User: The target is a bacterial ATP-binding protein, or possibly one domain of it.

Target sequence: MRRLILVTSPPACGKTHVSKEISKALKPMVYLDKDTLIGLSNQVFKVAGEENNRSSDFFEENIRNTEYEVVIDLALEALEYCDTVLINAPFTREIRDLDYMNGFRKKLQEHDTELVVIWVETDIEVCHQRMIDRNSERDTWKLANWDEYISRCNFEKPEGIPELRVFKNSSKEEFEQSMAELVEYFKK

Starting minibinder, 64 residues: MLTKAQRRQFASLYGEYAVDRIEDDGDMDRELDQLLAELDAASDEPPEALQQRAEAFIAREDGV

Computed backbone of the complex, before any changes:
């Protein structure tokens, strides 16, 4: 059975780590990272004479959606030759857009592919402590302004996603249980 | 190369600007990495010049 896995989460919940661990557990499979396309997108800015700014109207109008289209096309092409692909990408806007998701489901159905949406769920206090322990200079503002940072994040699980499976990542025990359930599902 | 203290200083400055863009943490992180790379390339300049570069970068991002 062909399956496409999307992994999504609130900020700071460990999405990339979970995505990579799932990919290791489900070998053989294809792992695609939308960020691999950034080198090409940077050339688009350069050729257009635009500043490299991923918050710009230029990026929004000319690049953002195409990055998603390309990574999805790569996934569907890979599924002609393997049973499982995982896309690591935010999908922040898309996962809550009913029309987008319905169109995406229709496209996957045409390719005989099951959609699996994994929502990574980590307790906010655990996210906070993990970010403190990591002690990255990148996180300086977030750690100094934690309450403000959290207030601007959306921790609500997306609704209207029948394919959604929760991956609990607040402890080693929850991680191992969530992984075991997922691996068992993919045996089917 | 910037010191750890300088990296924290400029990450904090950028975060004050970027707080409204938390919707996509990946792009926020990439923009901060771009700023820090530009400052690393100029790291032998005096602190005042580094500050001006960071402020120019932030104004560039805000102007879109």
């Amino acid at each position: 059975m062909r399956r496409l896995i999307l992994v999504t989460s609130p900020p700071a919940c460990g999405k990339t780590h979970v995505s990579k661990e799932i990919s290791k557990a489900l070998k053989p499979m294809v792992y695609l990272d939308k960020d691999t396309l950034i080198g090409l997108s940077n050339q688009v800015f350069k050729v257009a004479g635009e500043e490299n700014n991923r918050s710009s109207d230029f990026f929004e109008e000319n690049i953002r959606n195409t990055e998603y289209e390309v990574v999805i096309d790569l996934a569907l092409e890979a599924l002609e030759y393997c049973d499982t692909v995982l896309i690591n990408a935010p999908f922040t806007r898309e996962i809550r857009d009913l029309d987008y998701m319905n169109g995406f489901r229709k496209k996957l159905q045409e390719h005989d592919t099951e959609l699996v949406v994994i929502w990574v769920e980590t307790d906010i206090e655990v996210c906070h402590q993990r970010m403190i322990d990591r002690n990255s200079e990148r996180d300086t503002w977030k750690l100094a302004n934690w309450d403000e940072y959290i207030s601007r994040c959306n921790f609500e699980k997306p609704e209207g996603i029948p394919e959604l499976r929760v991956f609990k990542n607040s402890s080693k025990e929850e991680f191992e249980q969530s992984m075991a359930e997922l691996v068992e599902y993919f045996k089917k | 190369m910037l010191t750890k203290a300088q990296r924290r200083q400029f990450a904090s400055l950028y975060g004050e600007y970027a707080v409204d863009r938390i919707e996509d943490d990946g792009d926020m992180d990439r923009e901060l990495d771009q700023l820090l790379a530009e400052l690393d390339a100029a790291s032998d300049e005096p602190p005042e010049a580094l500050q001006q570069r960071a402020e120019a970068f932030i104004a560039r991002e805000d102007g879109v």

What is the binding site like?

Reply: It spans helices and loops and is rich in positive charge, including target Arg54, Arg138, Lys142 and Arg152. Target Asp35, Glu51 and Glu137 add negative charge, while Pro11, Ile38, Trp141 and Tyr149 offer nonpolar surface. All structures and outcomes here are computed predictions, and none has been confirmed by experiment.

User: What does methionine in place of Arg30 do in the binder's second helix?

Reply: Predicted binding is sharply reduced. Arg30 forms a salt bridge with target Asp35 and lies against Ile38, though it is also near the positive Lys34 and Arg54. With methionine, the binder cannot be placed reliably. Methionine keeps a long nonpolar chain but has no charge, which suggests that the salt bridge outweighs the nearby repulsion.

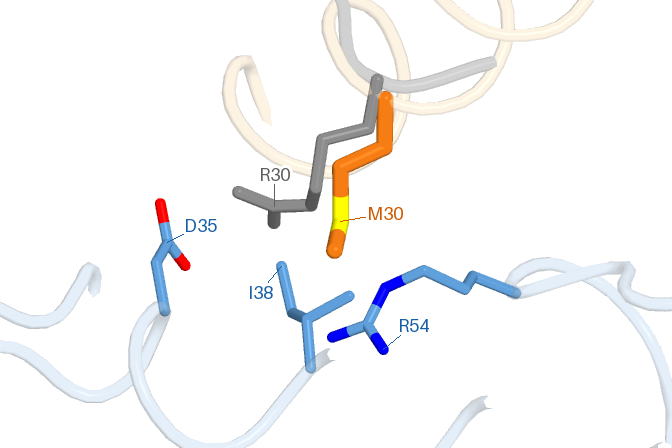
Methionine (orange) in place of binder Arg30 (gray), overlaid on the earlier pose, with target Asp35, Ile38 and Arg54 in blue. Each close-up shows one of several predicted models, with close polar atoms joined by dashes; only those that persist from model to model count as bonds in the text.

User: And phenylalanine in place of Glu61, in the third helix?

Reply: This mutation is predicted to destabilize the complex greatly. Glu61 rests against target Asn53 and hydrogen bonds to it through both backbone and side chain. The variant has no trustworthy pose, perhaps because the bulky ring cannot supply the side-chain hydrogen bond.

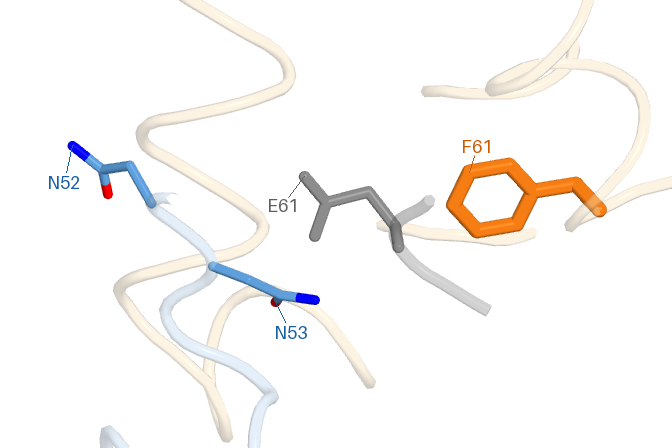
Phenylalanine in place of binder Glu61, overlaid on the earlier pose beside target Asn52 and Asn53.

User: What about asparagine in place of Ala11, in the first helix?

Reply: Predicted binding is greatly reduced. Ala11 only grazes target Glu137, Arg138, Thr140 and Trp141, and the variant's placement is uncertain. Such light contacts do not explain the loss, although there may be little room for a larger polar side chain.

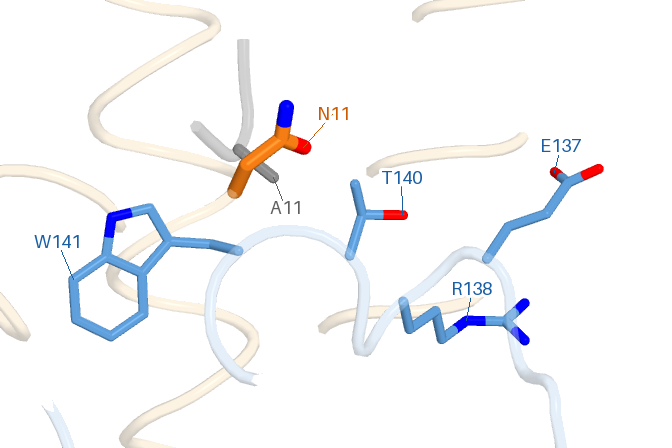
Asparagine in place of binder Ala11, with target Glu137, Arg138, Thr140 and Trp141.

User: How does the design with serine in place of Asp33 fare?

Reply: Its predicted binding is heavily reduced. Asp33, in the second helix, makes a salt bridge with target Arg138, and the serine design finds no dependable binding arrangement. A short, neutral hydroxyl is probably a poor substitute for the carboxylate.

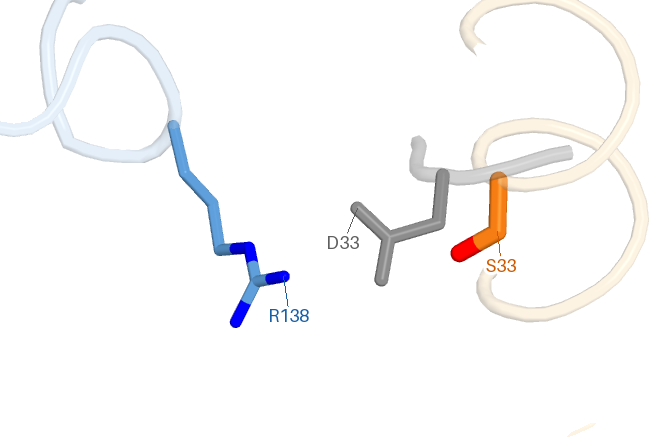
Serine in place of binder Asp33, overlaid on the earlier pose beside target Arg138.

User: And histidine in place of Asp33?

Reply: Histidine is predicted to destabilize the complex, though less severely than serine. Again the pose is unresolved. Both replacements can hydrogen bond, but neither offers target Arg138 a negative charge, so charge seems to be what counts.

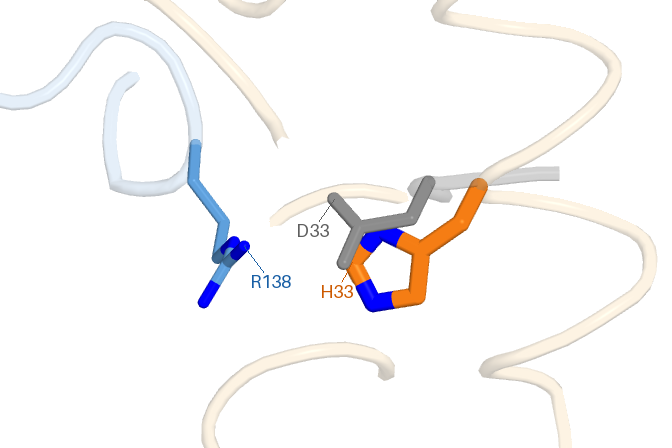
Histidine in place of binder Asp33, overlaid on the earlier pose beside target Arg138.

User: What happens with glutamine in place of Glu23, in the loop between the first two helices?

Reply: Predicted binding is essentially unchanged, so the start remains the running best. Glu23 sits against target Thr92, while glutamine only brushes Thr92 and Arg152. The glutamate has no salt bridge in this design, which may make its charge dispensable.

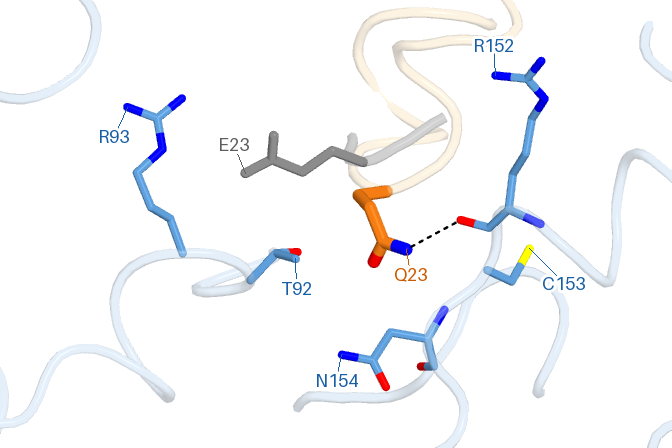
Glutamine in place of binder Glu23, with target Thr92, Arg93 and Arg152.

User: And next door, glutamine in place of Ile22?

Reply: That is predicted to destabilize the complex strongly. Ile22 nestles against target Tyr149 and Arg152, whereas the variant cannot be positioned with confidence. A branched hydrocarbon likely suits the tyrosine ring and the arginine's nonpolar stem better than a polar amide does.

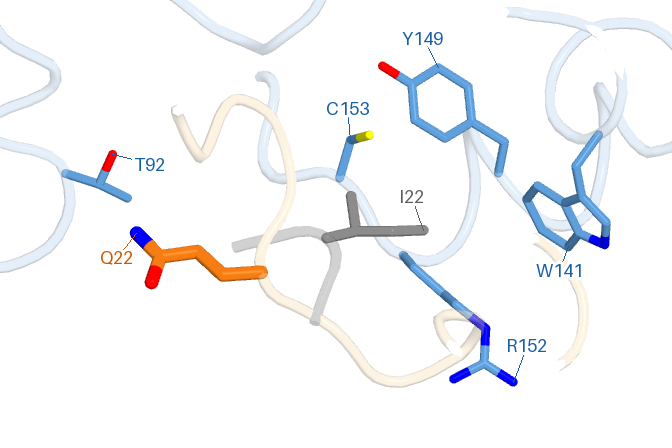
Glutamine in place of binder Ile22, overlaid on the earlier pose near target Trp141, Tyr149 and Arg152.

User: What does glycine in place of Asp27 do?

Reply: Predicted binding is steeply reduced. Asp27, in the second helix, lies along target Arg54 and forms a salt bridge with it. No convincing pose emerges with glycine, which removes the charge and may also loosen the helix.

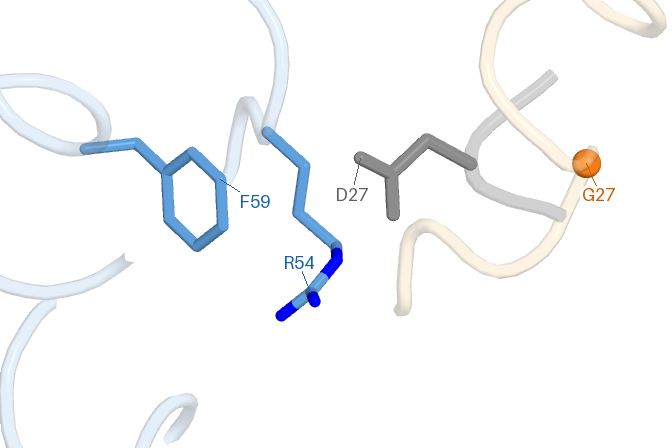
Glycine in place of binder Asp27, overlaid on the earlier pose near target Arg54 and Phe59.

User: How about glutamate in place of Asp25, at the start of the second helix?

Reply: Predicted binding is greatly improved, and this design becomes the running best. Asp25 touches target Pro11, forms a salt bridge with Lys142 and hydrogen bonds to Tyr149. Glutamate keeps all of this and also presses against Tyr149, so its extra methylene probably gives a closer fit. The gain comes even though binder Glu61 loses a hydrogen bond to target Asn53.

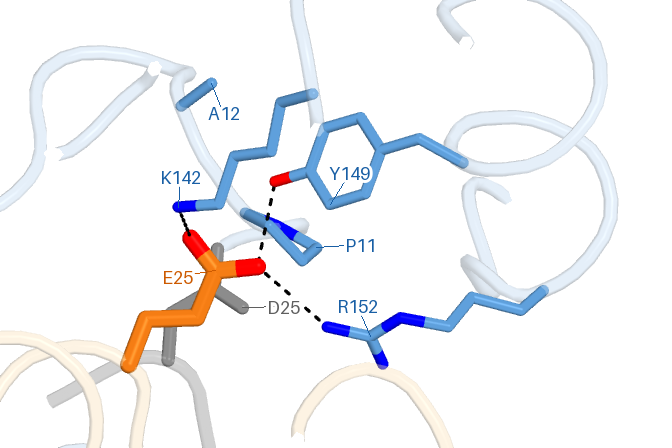
Glutamate in place of binder Asp25, with target Pro11, Lys142 and Tyr149.

User: With Glu25 carried forward, what does glutamine in place of Val19 do?

Reply: It leaves predicted binding about the same and is not kept. In the loop, Val19 contacts target Trp141 and Arg152, while glutamine contacts Trp141 and Lys142. The exchange of partners appears to be an even trade.

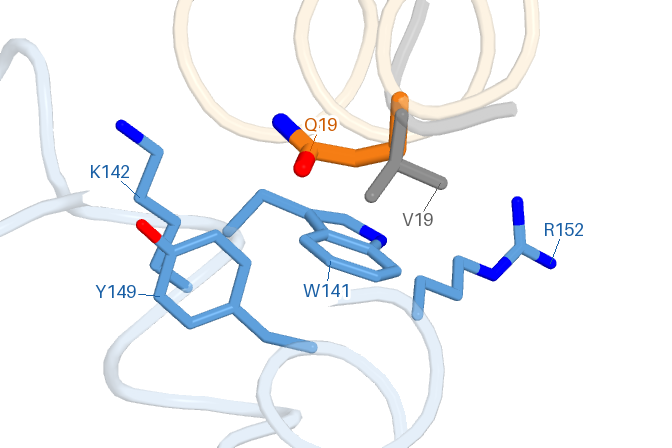
Glutamine in place of binder Val19, with target Trp141, Lys142 and Arg152.

User: And proline in place of Glu25?

Reply: Proline is predicted to destabilize the complex severely. It still touches target Pro11 but loses the salt bridge to Lys142 and the hydrogen bond and packing with Tyr149. Other contacts shift too: binder Asp29 pairs with target Lys142, while binder Arg7 and Glu23 lose salt bridges to target Glu137 and Arg64. Position 25 appears to need its acidic group, and Glu25 stays.

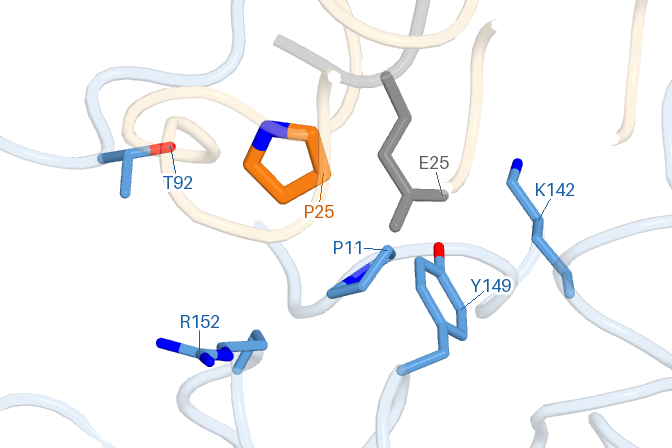
Proline in place of binder Glu25, with target Pro11, Lys142 and Tyr149.

User: What about leucine in place of Asp62, in the third helix?

Reply: Predicted binding is improved, making this the running best. Asp62 has no consistent contact with the target, and leucine only skims target Asn53 and Ser55. Elsewhere, binder Glu23 gains contact with target Thr92, binder Glu61 comes near the like-charged target Glu51, and binder Glu31 loses a hydrogen bond to the backbone of target Arg54. These mixed changes do not clearly explain the gain.

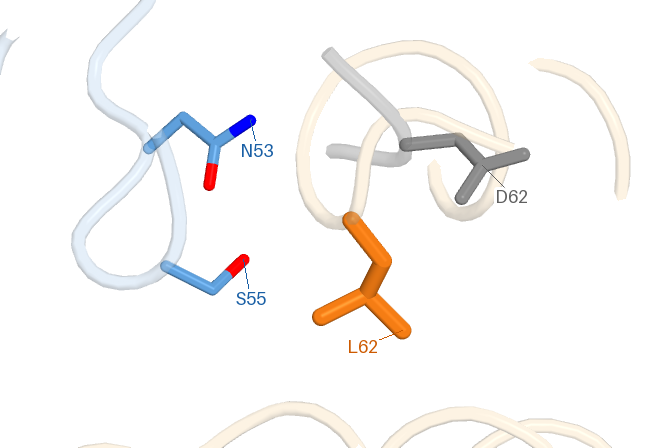
Leucine in place of binder Asp62, with the earlier binder overlaid on the new pose near target Asn53 and Ser55.

User: On top of Glu25 and Leu62, what does glycine in place of Asp20 do?

Reply: It is predicted to stabilize the complex and joins the running best. The loop gives up a salt bridge with target Arg152, which glycine hardly contacts. However, binder Glu16 gains a backbone hydrogen bond to Arg152, and binder Val19 and Glu23 gain contact with target Lys142 and Arg93, respectively. Glycine's flexibility may let the loop settle more closely against the target.

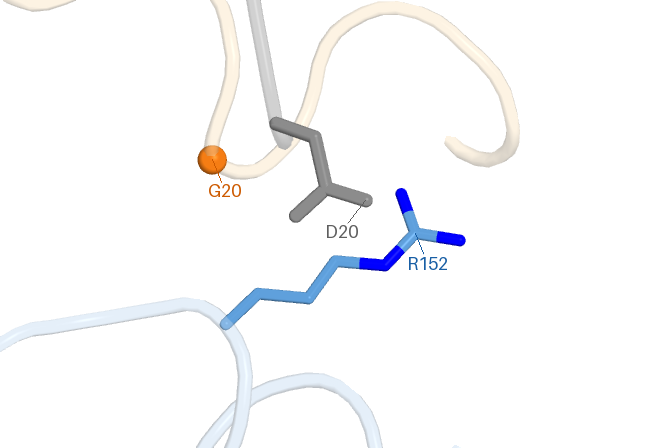
Glycine in place of binder Asp20, with the earlier binder overlaid on the new pose beside target Arg152.

User: How does tyrosine in place of Arg60 fare?

Reply: Predicted binding is roughly unchanged, so Arg60 stays. This third-helix arginine forms a salt bridge with target Glu51, while tyrosine simply leans against that residue. Either the packing compensates or the charge pair contributes little.

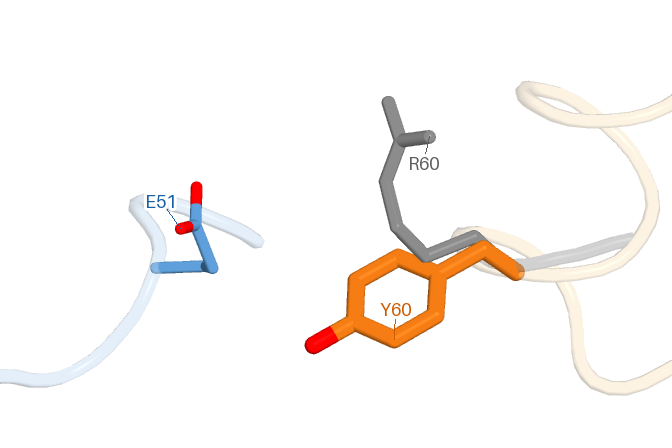
Tyrosine in place of binder Arg60, with target Glu51.

User: And glycine in place of Glu16, in the first helix?

Reply: There is no appreciable change in predicted binding, and the running best stands. Glycine loses the contact with target Trp141 but keeps the backbone hydrogen bond to Arg152, which needs no side chain on the binder. Binder Glu23 also gains a hydrogen bond to the backbone of target Arg93, possibly offsetting the loss.

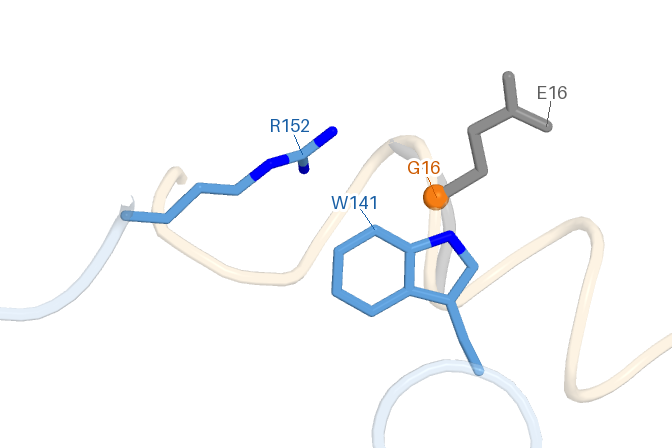
Glycine in place of binder Glu16, with target Trp141 and Arg152.

User: What does leucine in place of Val19 do?

Reply: Predicted binding is reduced, and valine stays. In the running best, Val19 fits against target Trp141, Lys142 and Tyr149, with a backbone hydrogen bond to Arg152. Leucine keeps most of this, trading contact with Lys142 for packing against Arg152. Binder Arg8 gains a hydrogen bond to target Asn135, but binder Glu16 loses its bond to Arg152, and binder Glu23 and Asp24 lose contact with target Thr92 and Pro90. Since glutamine is tolerated in an earlier design, length alone is an unlikely cause; leucine's branched end may displace the loop.

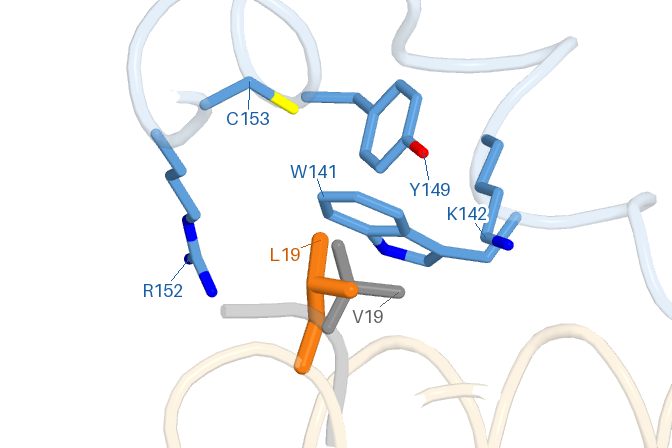
Leucine in place of binder Val19, with target Trp141, Lys142, Tyr149 and Arg152.

User: And lysine in place of Glu16?

Reply: Predicted binding is effectively unchanged, and the mutation is not kept. Like glutamate, lysine lies against target Trp141 and makes the backbone hydrogen bond to Arg152. Together with the glycine result, this suggests that side-chain charge matters little here.

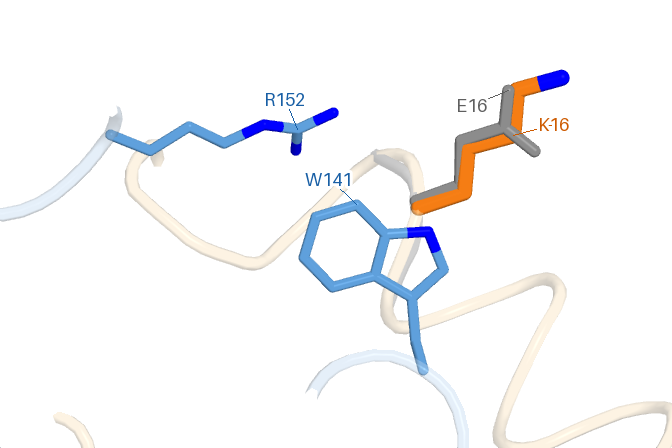
Lysine in place of binder Glu16, with target Trp141 and Arg152.

User: Which design ranks best overall?

Reply: The one with glutamate in place of Asp25, leucine in place of Asp62 and glycine in place of Asp20. Its predicted binding is greatly improved over the start, and its interface is modelled with confidence.

Final sequence: MLTKAQRRQFASLYGEYAVGRIEDEGDMDRELDQLLAELDAASDEPPEALQQRAEAFIARELGV

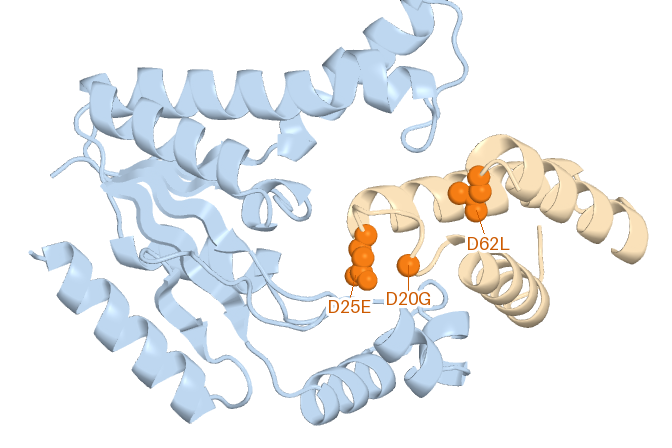
The final complex, with the target pale blue, the binder pale orange and the side chains that differ from the start as orange spheres.

User: What does this target want from a binder?

Reply: The predictions favor a second helix that matches the site's charges: binder Glu25 against target Lys142 and Tyr149, Asp27 against target Arg54, Asp33 against target Arg138, and Arg30 against target Asp35. At position 25, glutamate is preferred to the shorter aspartate.

In the starting design, they also favor a small residue at binder position 11, a nonpolar one at 22, and glutamate at 61 to hydrogen bond with target Asn53. The loop does best with glycine at 20 and a compact valine at 19, leaving backbone hydrogen bonds to engage target Arg152. Leucine is favored over aspartate at 62 for unclear reasons, while binder positions 16, 23 and 60 tolerate the replacements tried.

The predictions argue against neutralizing those second-helix charges, or giving the binder asparagine at 11, leucine at 19, glutamine at 22 or phenylalanine at 61.